User: How does this nanobody sit on its target, a PemK/MazF-like toxin?
Target: MSVAVKGRRQIIVGDQKYIWYVALDDDSPYHFLNIVSDDKCLILSCPLKTETEYVISKGRVFQTKATNGVWNRYLLPFKTPDVITPAFVERLIVWATQITDAVPIYDIGLPV
Starting nanobody: EVQLVESGGGLVQAGGSLRLSCVASGIDISIRTLAWYRQPPGNERDWVATIFAIYPEYADSVKGRFTVSRDNAKNTLYLQMNSLEPEDTATYYCWDFRHQIWGQGTLVTVSS

Folding the sequences together gives this model.
């Protein structure tokens, strides 16, 4: 049996390189958009086609603030598209790195 | 104290153009996600457009006719509305994602 893990791609936003890919989550029926910066300071997982639009920060920095590797969920101020494109990935990265308006959400039964 | 004040509404003939302004105080709009909504008479508020950084997004009903933008030096959000139709008649509101607050609105009436 083979499941293609194709779709791992690189993108440069500002002066920073990121790897992104969409994969089925091991622990839920959702596909996740995953984004990892080269220095691993930004690590994002965004479940797709969920009722509530949010992103999980798993790295050490989010929206210019230290997160120290604690996993936190934040509401997205925009919807995730049916098809993930490099343009959307760039927008999400910019929001996660240059904006300071994230609204945290807690333990309400959402995918990790 | 965070305040959003809309202006620029008025009466305009179908096919005409109008630019709305939303002056913000108490927040720095350059690091926020802001949006325009509208409420037609007797109806619920409908999403029109959202912007953060340089990334606008539009409702399908206004794509190609409306442009959201901002002037960071003036801390002001704009909505340029072209090719106006009577169905664009509504009170237009500026909205700040972080604080979940609205301005008081500015009325746009499009006559045939």
């Amino acid at each position: 049996m083979s499941v293609a893990v194709k779709g791992r791609r690189q993108i440069i936003v500002g002066d920073q390189k990121y790897i992104w890919y969409v994969a089925l989550d091991d622990d839920s029926p959702y596909h996740f958009l995953n984004i990892v910066s080269d220095d691993k300071c930004l690590i994002l997982s965004c479940p797709l086609k969920t009722e509530t639009e949010y992103v999980i920060s798993k790295g050490r920095v989010f929206q210019t603030k230290a997160t120290n590797g604690v996993w936190n969920r934040y509401l997205l101020p925009f919807k995730t598209p049916d098809v993930i494109t490099p343009a959307f990935v760039e927008r999400l990265i910019v929001w996660a790195t240059q904006i300071t308006d994230a609204v945290p959400i807690y333990d309400i039964g959402l995918p990790v | 104290e965070v305040q959003l004040v809309e202006s620029g509404g008025g009466l305009v003939q179908a096919g005409g153009s109008l630019r709305l302004s939303c002056v913000a105080s108490g927040i720095d709009i350059s690091i926020r996600t802001l949006a325009w909504y509208r409420q037609p008479p007797g109806n619920e508020r409908d999403w029109v457009a959202t912007i953060f950084a340089i990334y606008p997004e539009y409702a399908d009903s206004v794509k190609g006719r409306f442009t959201v933008s901002r002037d960071n030096a003036k801390n002001t959000l704009y909505l340029q509305m072209n090719s106006l139709e009577p169905e664009d008649t509504a009170t237009y509101y500026c909205w700040d994602f972080r604080h979940q607050i609205w301005g008081q609105g500015t009325l746009v009436t499009v006559s045939s």

Reply: The structures and every shift in binding come from computation, not experiment. With each chain numbered sequentially, the nanobody's CDR1 lies against the target loop around T100 and D101. CDR2 meets target F78 and the helix bearing E90, R91, V94 and W95, while CDR3 reaches target L75 to P77 and D101 to V103. This design is the initial baseline.

User: What does R32K do?

Reply: Nanobody R32 hydrogen-bonds to target T100, including its backbone. The mutation is predicted to be severely damaging, leaving no reliable pose. Lysine keeps the charge but has fewer hydrogen-bond donors, which may matter in this setting.

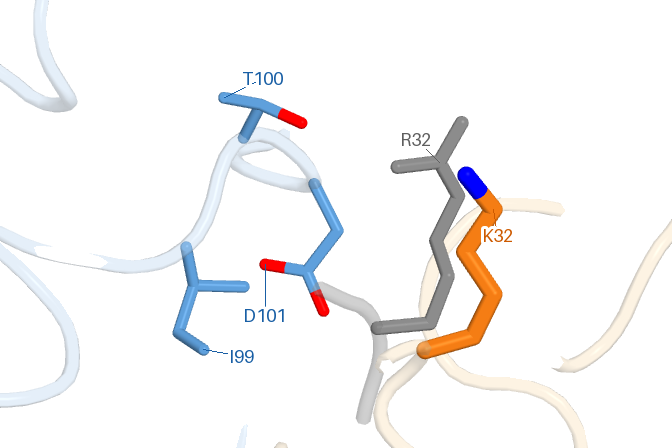
R32K near target T100 and D101, with the old side chain gray, the new one orange and target residues blue. In every panel, a dashed line is a polar contact in that particular model; the text counts only contacts that most of the models share.

User: And R32T, Y55W and P56F?

Reply: Besides R32's bonds, this affects nanobody Y55, which hydrogen-bonds to target E90 and packs against E90, R91 and V94; nanobody P56 has no stable contact. The design is expected to reduce affinity. T32 only grazes the target, W55 retains packing on target E90 and R91, and F56 finds no steady partner. The lost hydrogen bonds are a plausible cause.

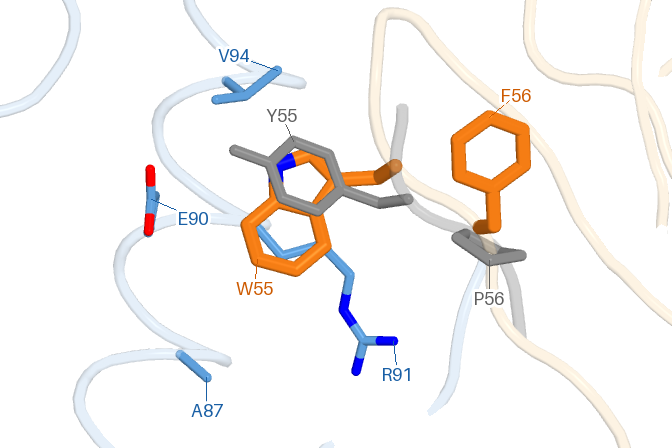
Y55W and P56F near target E90, R91 and V94.

User: What about T33D, Y55I and R98D?

Reply: Alongside helix-facing Y55, nanobody T33 rests on target P77 and hydrogen-bonds to D101, while nanobody R98 lies against target D101 and bonds to A102's backbone. The combination is predicted to impair binding greatly, and no convincing complex forms. Two new carboxylates near target D101 could be repelled.

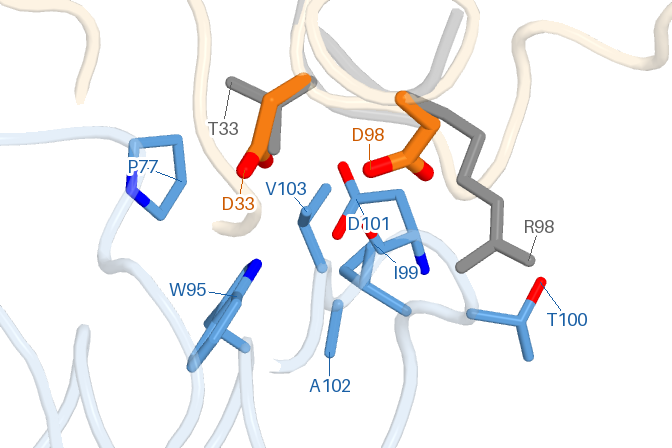
T33D and R98D near target P77, D101 and A102.

User: T33A alone?

Reply: Nanobody T33 bonds to target D101 through both side chain and backbone. Alanine is predicted to be highly damaging, with no dependable pose. This baseline may rely on the threonine hydroxyl.

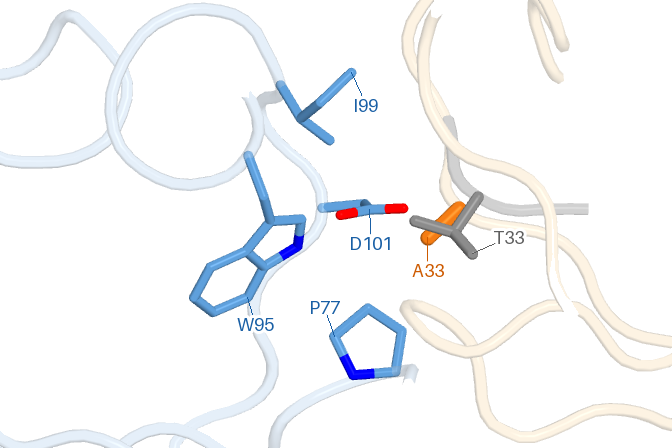
T33A near target P77 and D101.

User: How do F52G, Y55L and F97W fare?

Reply: Nanobody F52, close to Y55, packs against target F78, R91, W95 and I99; nanobody F97 covers target L75 to P77, D101 and V103. Affinity is expected to fall sharply, and the docking becomes uncertain. Removing two aromatic rings from CDR2 probably sacrifices considerable hydrophobic contact.

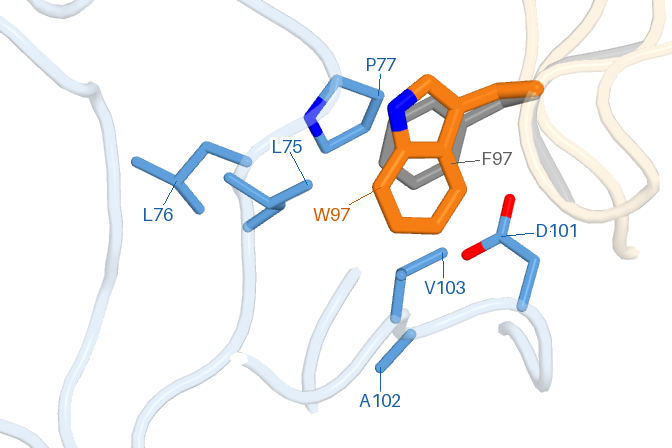
F97W near target L75, P77 and V103.

User: T33G, F52W and R98K?

Reply: Nanobody T33 and R98 contact target D101, and F52 occupies the hydrophobic patch. Together the mutations are predicted to impair binding severely. No clear pose emerges; tryptophan might crowd the patch, but the effects cannot be separated.

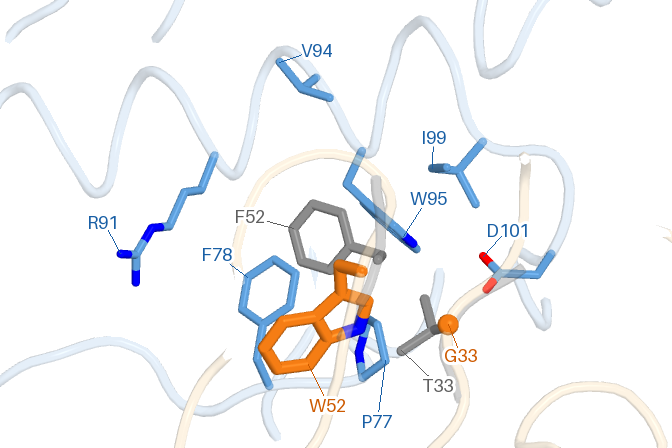
F52W and T33G near target F78, W95 and D101.

User: S30D, T50I and F52L?

Reply: Nanobody S30 and T50 only brush target I99 and P77 respectively, whereas F52 packs extensively. This design is predicted to be very damaging and lacks a trustworthy pose. Leucine may not replace the ring's broad surface.

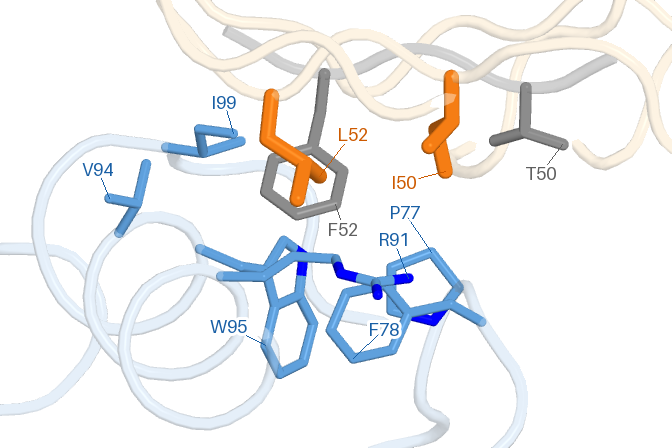
F52L and T50I near target P77, F78 and W95.

User: What happens with Y55R?

Reply: Nanobody Y55 lies on the target helix, bonded to E90. Arginine is expected to reduce affinity greatly, with no settled pose. Although it could pair with target E90, it lacks the aromatic ring and may be repelled by target R91.

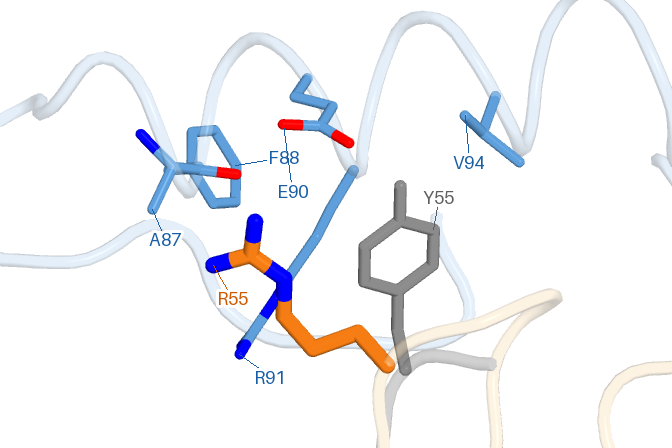
Y55R near target E90, R91 and V94.

User: And A53G?

Reply: Nanobody A53 lightly touches target V94 and I99. The mutation is predicted to impair binding. Glycine keeps only a glancing contact with target I99 and may also loosen CDR2.

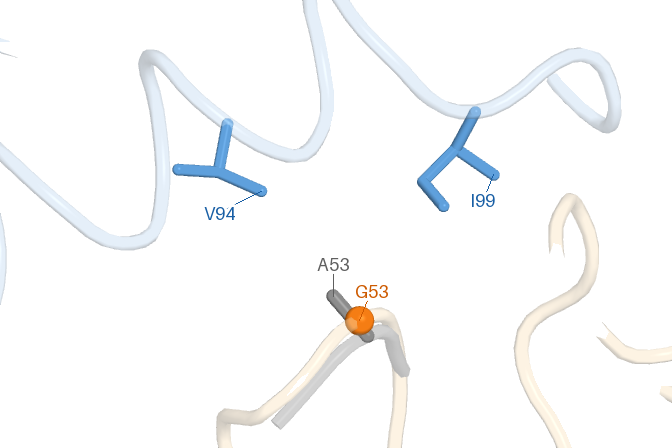
A53G near target V94 and I99.

User: I31W, T50E and Y55F?

Reply: Nanobody I31 shares a backbone hydrogen bond with target T100, T50 skims target P77, and Y55 bonds to target E90. A large loss of affinity is expected, and placement is unreliable. Possible causes include the missing tyrosine hydroxyl and a new charge beside nonpolar P77.

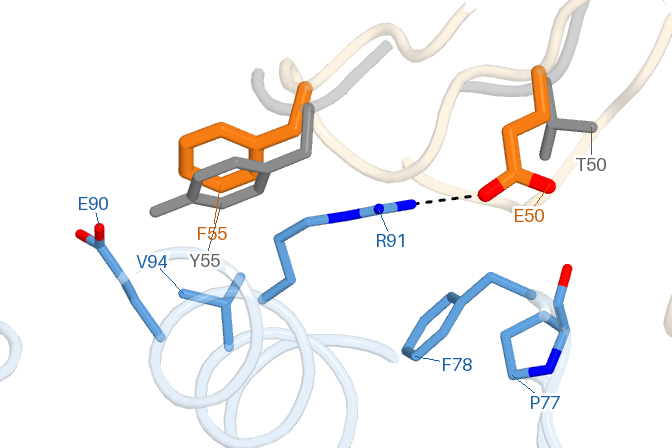
Y55F and T50E near target P77 and E90.

User: I31V, R32Q and F97N?

Reply: Nanobody I31 and R32 bond to target T100, while F97 spans both target loops. The set is predicted to be damaging. V31 preserves the backbone bond, but Q32 makes only faint contacts. N97 hydrogen-bonds to target D101 while giving up L75, L76 and V103, probably a poor trade.

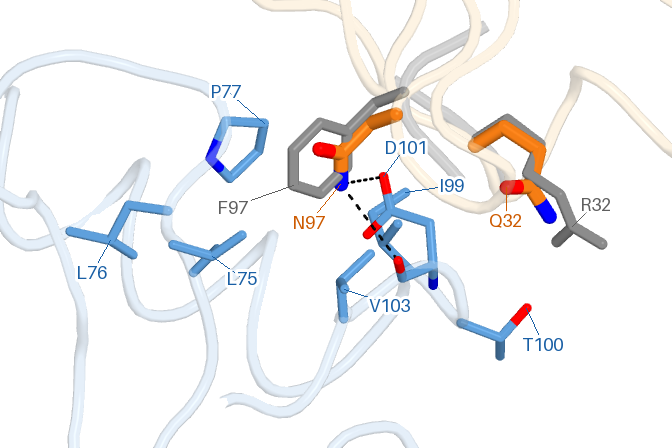
F97N and R32Q near target P77, T100 and D101.

User: What of I31L, Y55L and F97V?

Reply: Nanobody I31 meets target T100, and the rings of Y55 and F97 cover the helix and loops. These mutations are predicted to impair binding markedly. No credible pose remains, perhaps because smaller aliphatic side chains cover those surfaces poorly.

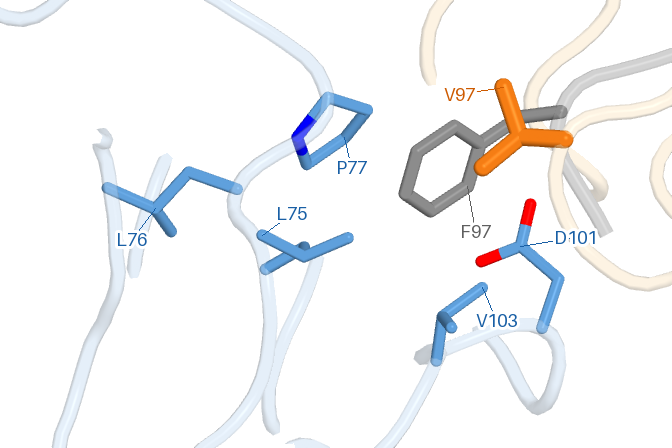
F97V near target L75, P77 and V103.

User: R32K, E57M and F97H?

Reply: Nanobody R32 bonds to target T100, E57 just reaches target F78, and F97 spans the loops. This design is predicted to improve binding and becomes the baseline. M57 packs against target F78, F88 and R91, H97 keeps target L75, P77 and V103, and K32 merely grazes target D101. Nanobody W47, in the framework, now packs on target F78 and K79, and nanobody T50 bonds to target P77's backbone. Meanwhile nanobody I31 loses its bond to target T100, and Y55 leaves target E90. The grip seems to shift toward target F78, where methionine suits better than glutamate. That may offset R32K, though no mutation can take sole credit.

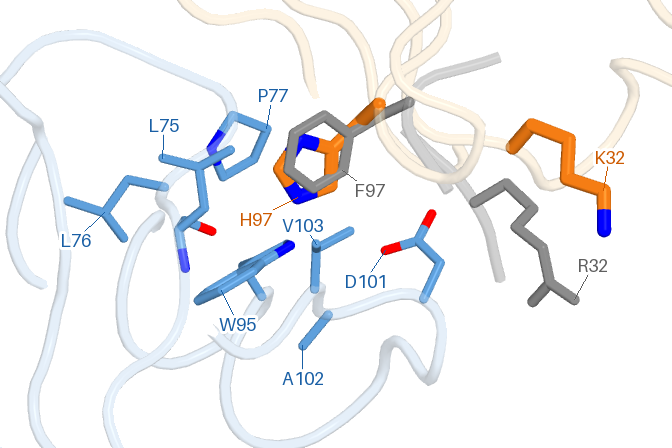
F97H and R32K near target L75, P77 and D101.

User: From there, T50D, F52D and Y55W?

Reply: Nanobody T50 holds target P77, F52 fills the hydrophobic patch, and Y55 rests on target R91 and V94. The result is predicted to be severely damaging, with no reliable docking. Burying two carboxylates against largely nonpolar surface is likely costly.

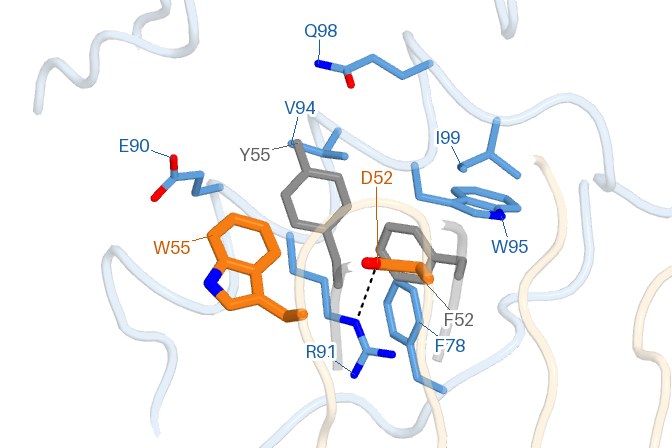
F52D and Y55W near target F78, V94 and W95.

User: F52Y, H97R and R98T?

Reply: Nanobody F52 sits in its patch, H97 touches target L75, P77 and V103, and R98 engages target D101 and A102. The mutations are expected to reduce affinity steeply. The pose is unresolved; a buried hydroxyl or the displaced positive charge might contribute.

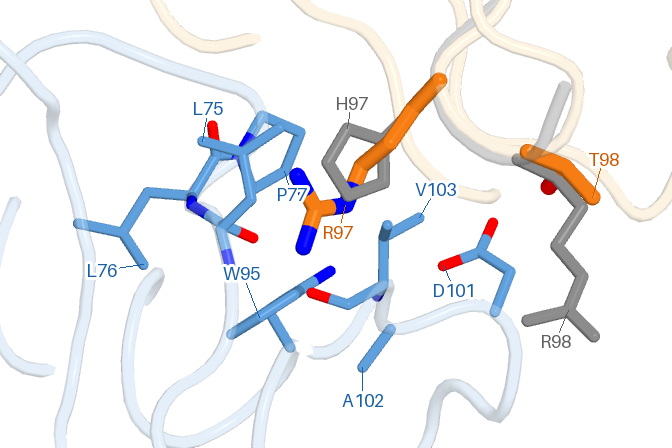
H97R and R98T near target P77, D101 and A102.

User: S30G, I31T and P56E?

Reply: Nanobody S30 and I31 have no stable contacts, while P56's backbone now bonds to target R91. The design is expected to enhance affinity and is carried forward. G30 stays free, T31 brushes target I99, and E56 keeps the backbone bond. Nanobody T50 gains target F78, and H97 loses target V103. These small shifts do not clearly explain the gain.

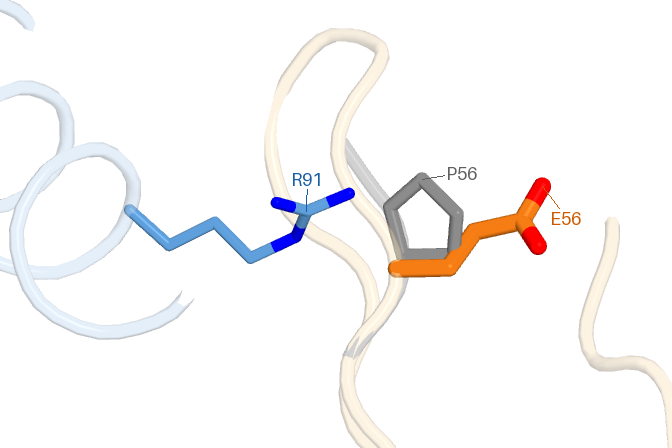
P56E near target R91.

User: What does T33A do on this baseline?

Reply: Nanobody T33 packs on target P77 and hydrogen-bonds to W95 and D101. Here the mutation is predicted to be advantageous, giving a new baseline. A33 retains the packing and its backbone bond to target D101. Nanobody K32 now packs against target I99 and D101, and Y55 regains its bond to target E90. With more support around target F78, the hydroxyl may be dispensable, and a smaller side chain may let neighbors settle.

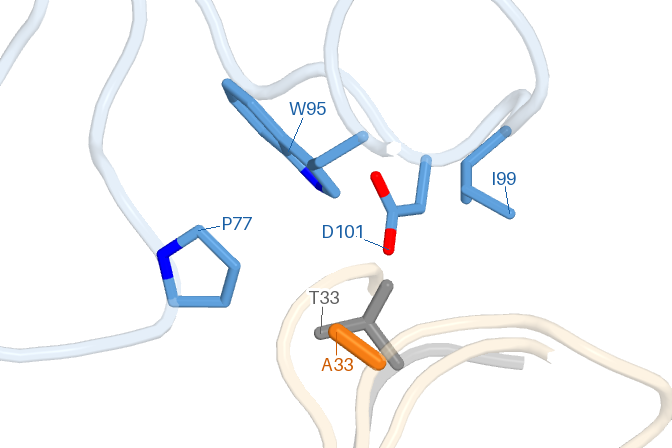
T33A near target P77, W95 and D101.

User: F52I, E56L and H97W?

Reply: Nanobody F52 fills the patch, E56 bonds to target R91, and H97 now bonds to target L75's backbone while packing across both loops. Binding is predicted to be greatly impaired, with no convincing pose. Isoleucine may fit the patch badly, and tryptophan may be too bulky.

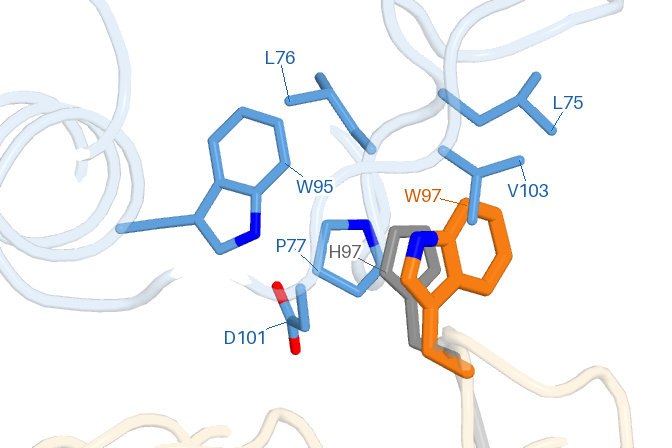
H97W near target L75, P77 and V103.

User: And M57P?

Reply: Nanobody M57 packs against target F78, F88 and R91. Proline is predicted to be highly damaging and leaves the pose uncertain. It probably cannot reach as far and may distort the backbone.

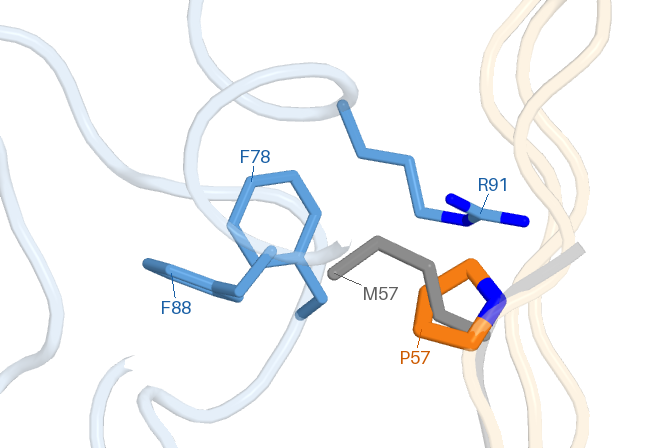
M57P near target F78, F88 and R91.

User: Which design comes out best?

Reply: The one carrying S30G, I31T, R32K, T33A, P56E, E57M and F97H. It is predicted to bind far better than the start, with a confidently modelled interface.
Final nanobody: EVQLVESGGGLVQAGGSLRLSCVASGIDIGTKALAWYRQPPGNERDWVATIFAIYEMYADSVKGRFTVSRDNAKNTLYLQMNSLEPEDTATYYCWDHRHQIWGQGTLVTVSS

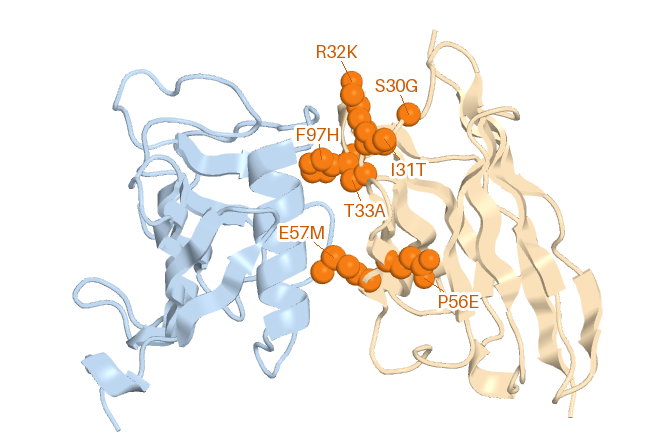
The final complex, with the target pale blue, the nanobody pale orange and mutated side chains as orange spheres.

User: What does this target want from a binder?

Reply: The predictions favor hydrophobic coverage of target F78 and the adjoining helix, supplied by nanobody W47, F52 and M57. Nanobody Y55 adds a ring over target R91 and V94 and a hydroxyl for E90. Along the target loops, they favor small polar T50 by target P77, compact aromatic H97 by L75, and positive K32 and R98 near D101. Nanobody positions 33 and 56 contribute backbone hydrogen bonds.

They disfavor arginine at nanobody position 55, glycine at 53 and proline at 57. Replacing F52 or R98, adding acids at 33 or 50, or putting tryptophan at 97 also looks unfavorable, although those changes appear only in combinations. Context matters too: R32K and T33A are each predicted to be very damaging on the starting design, yet both belong to the best one.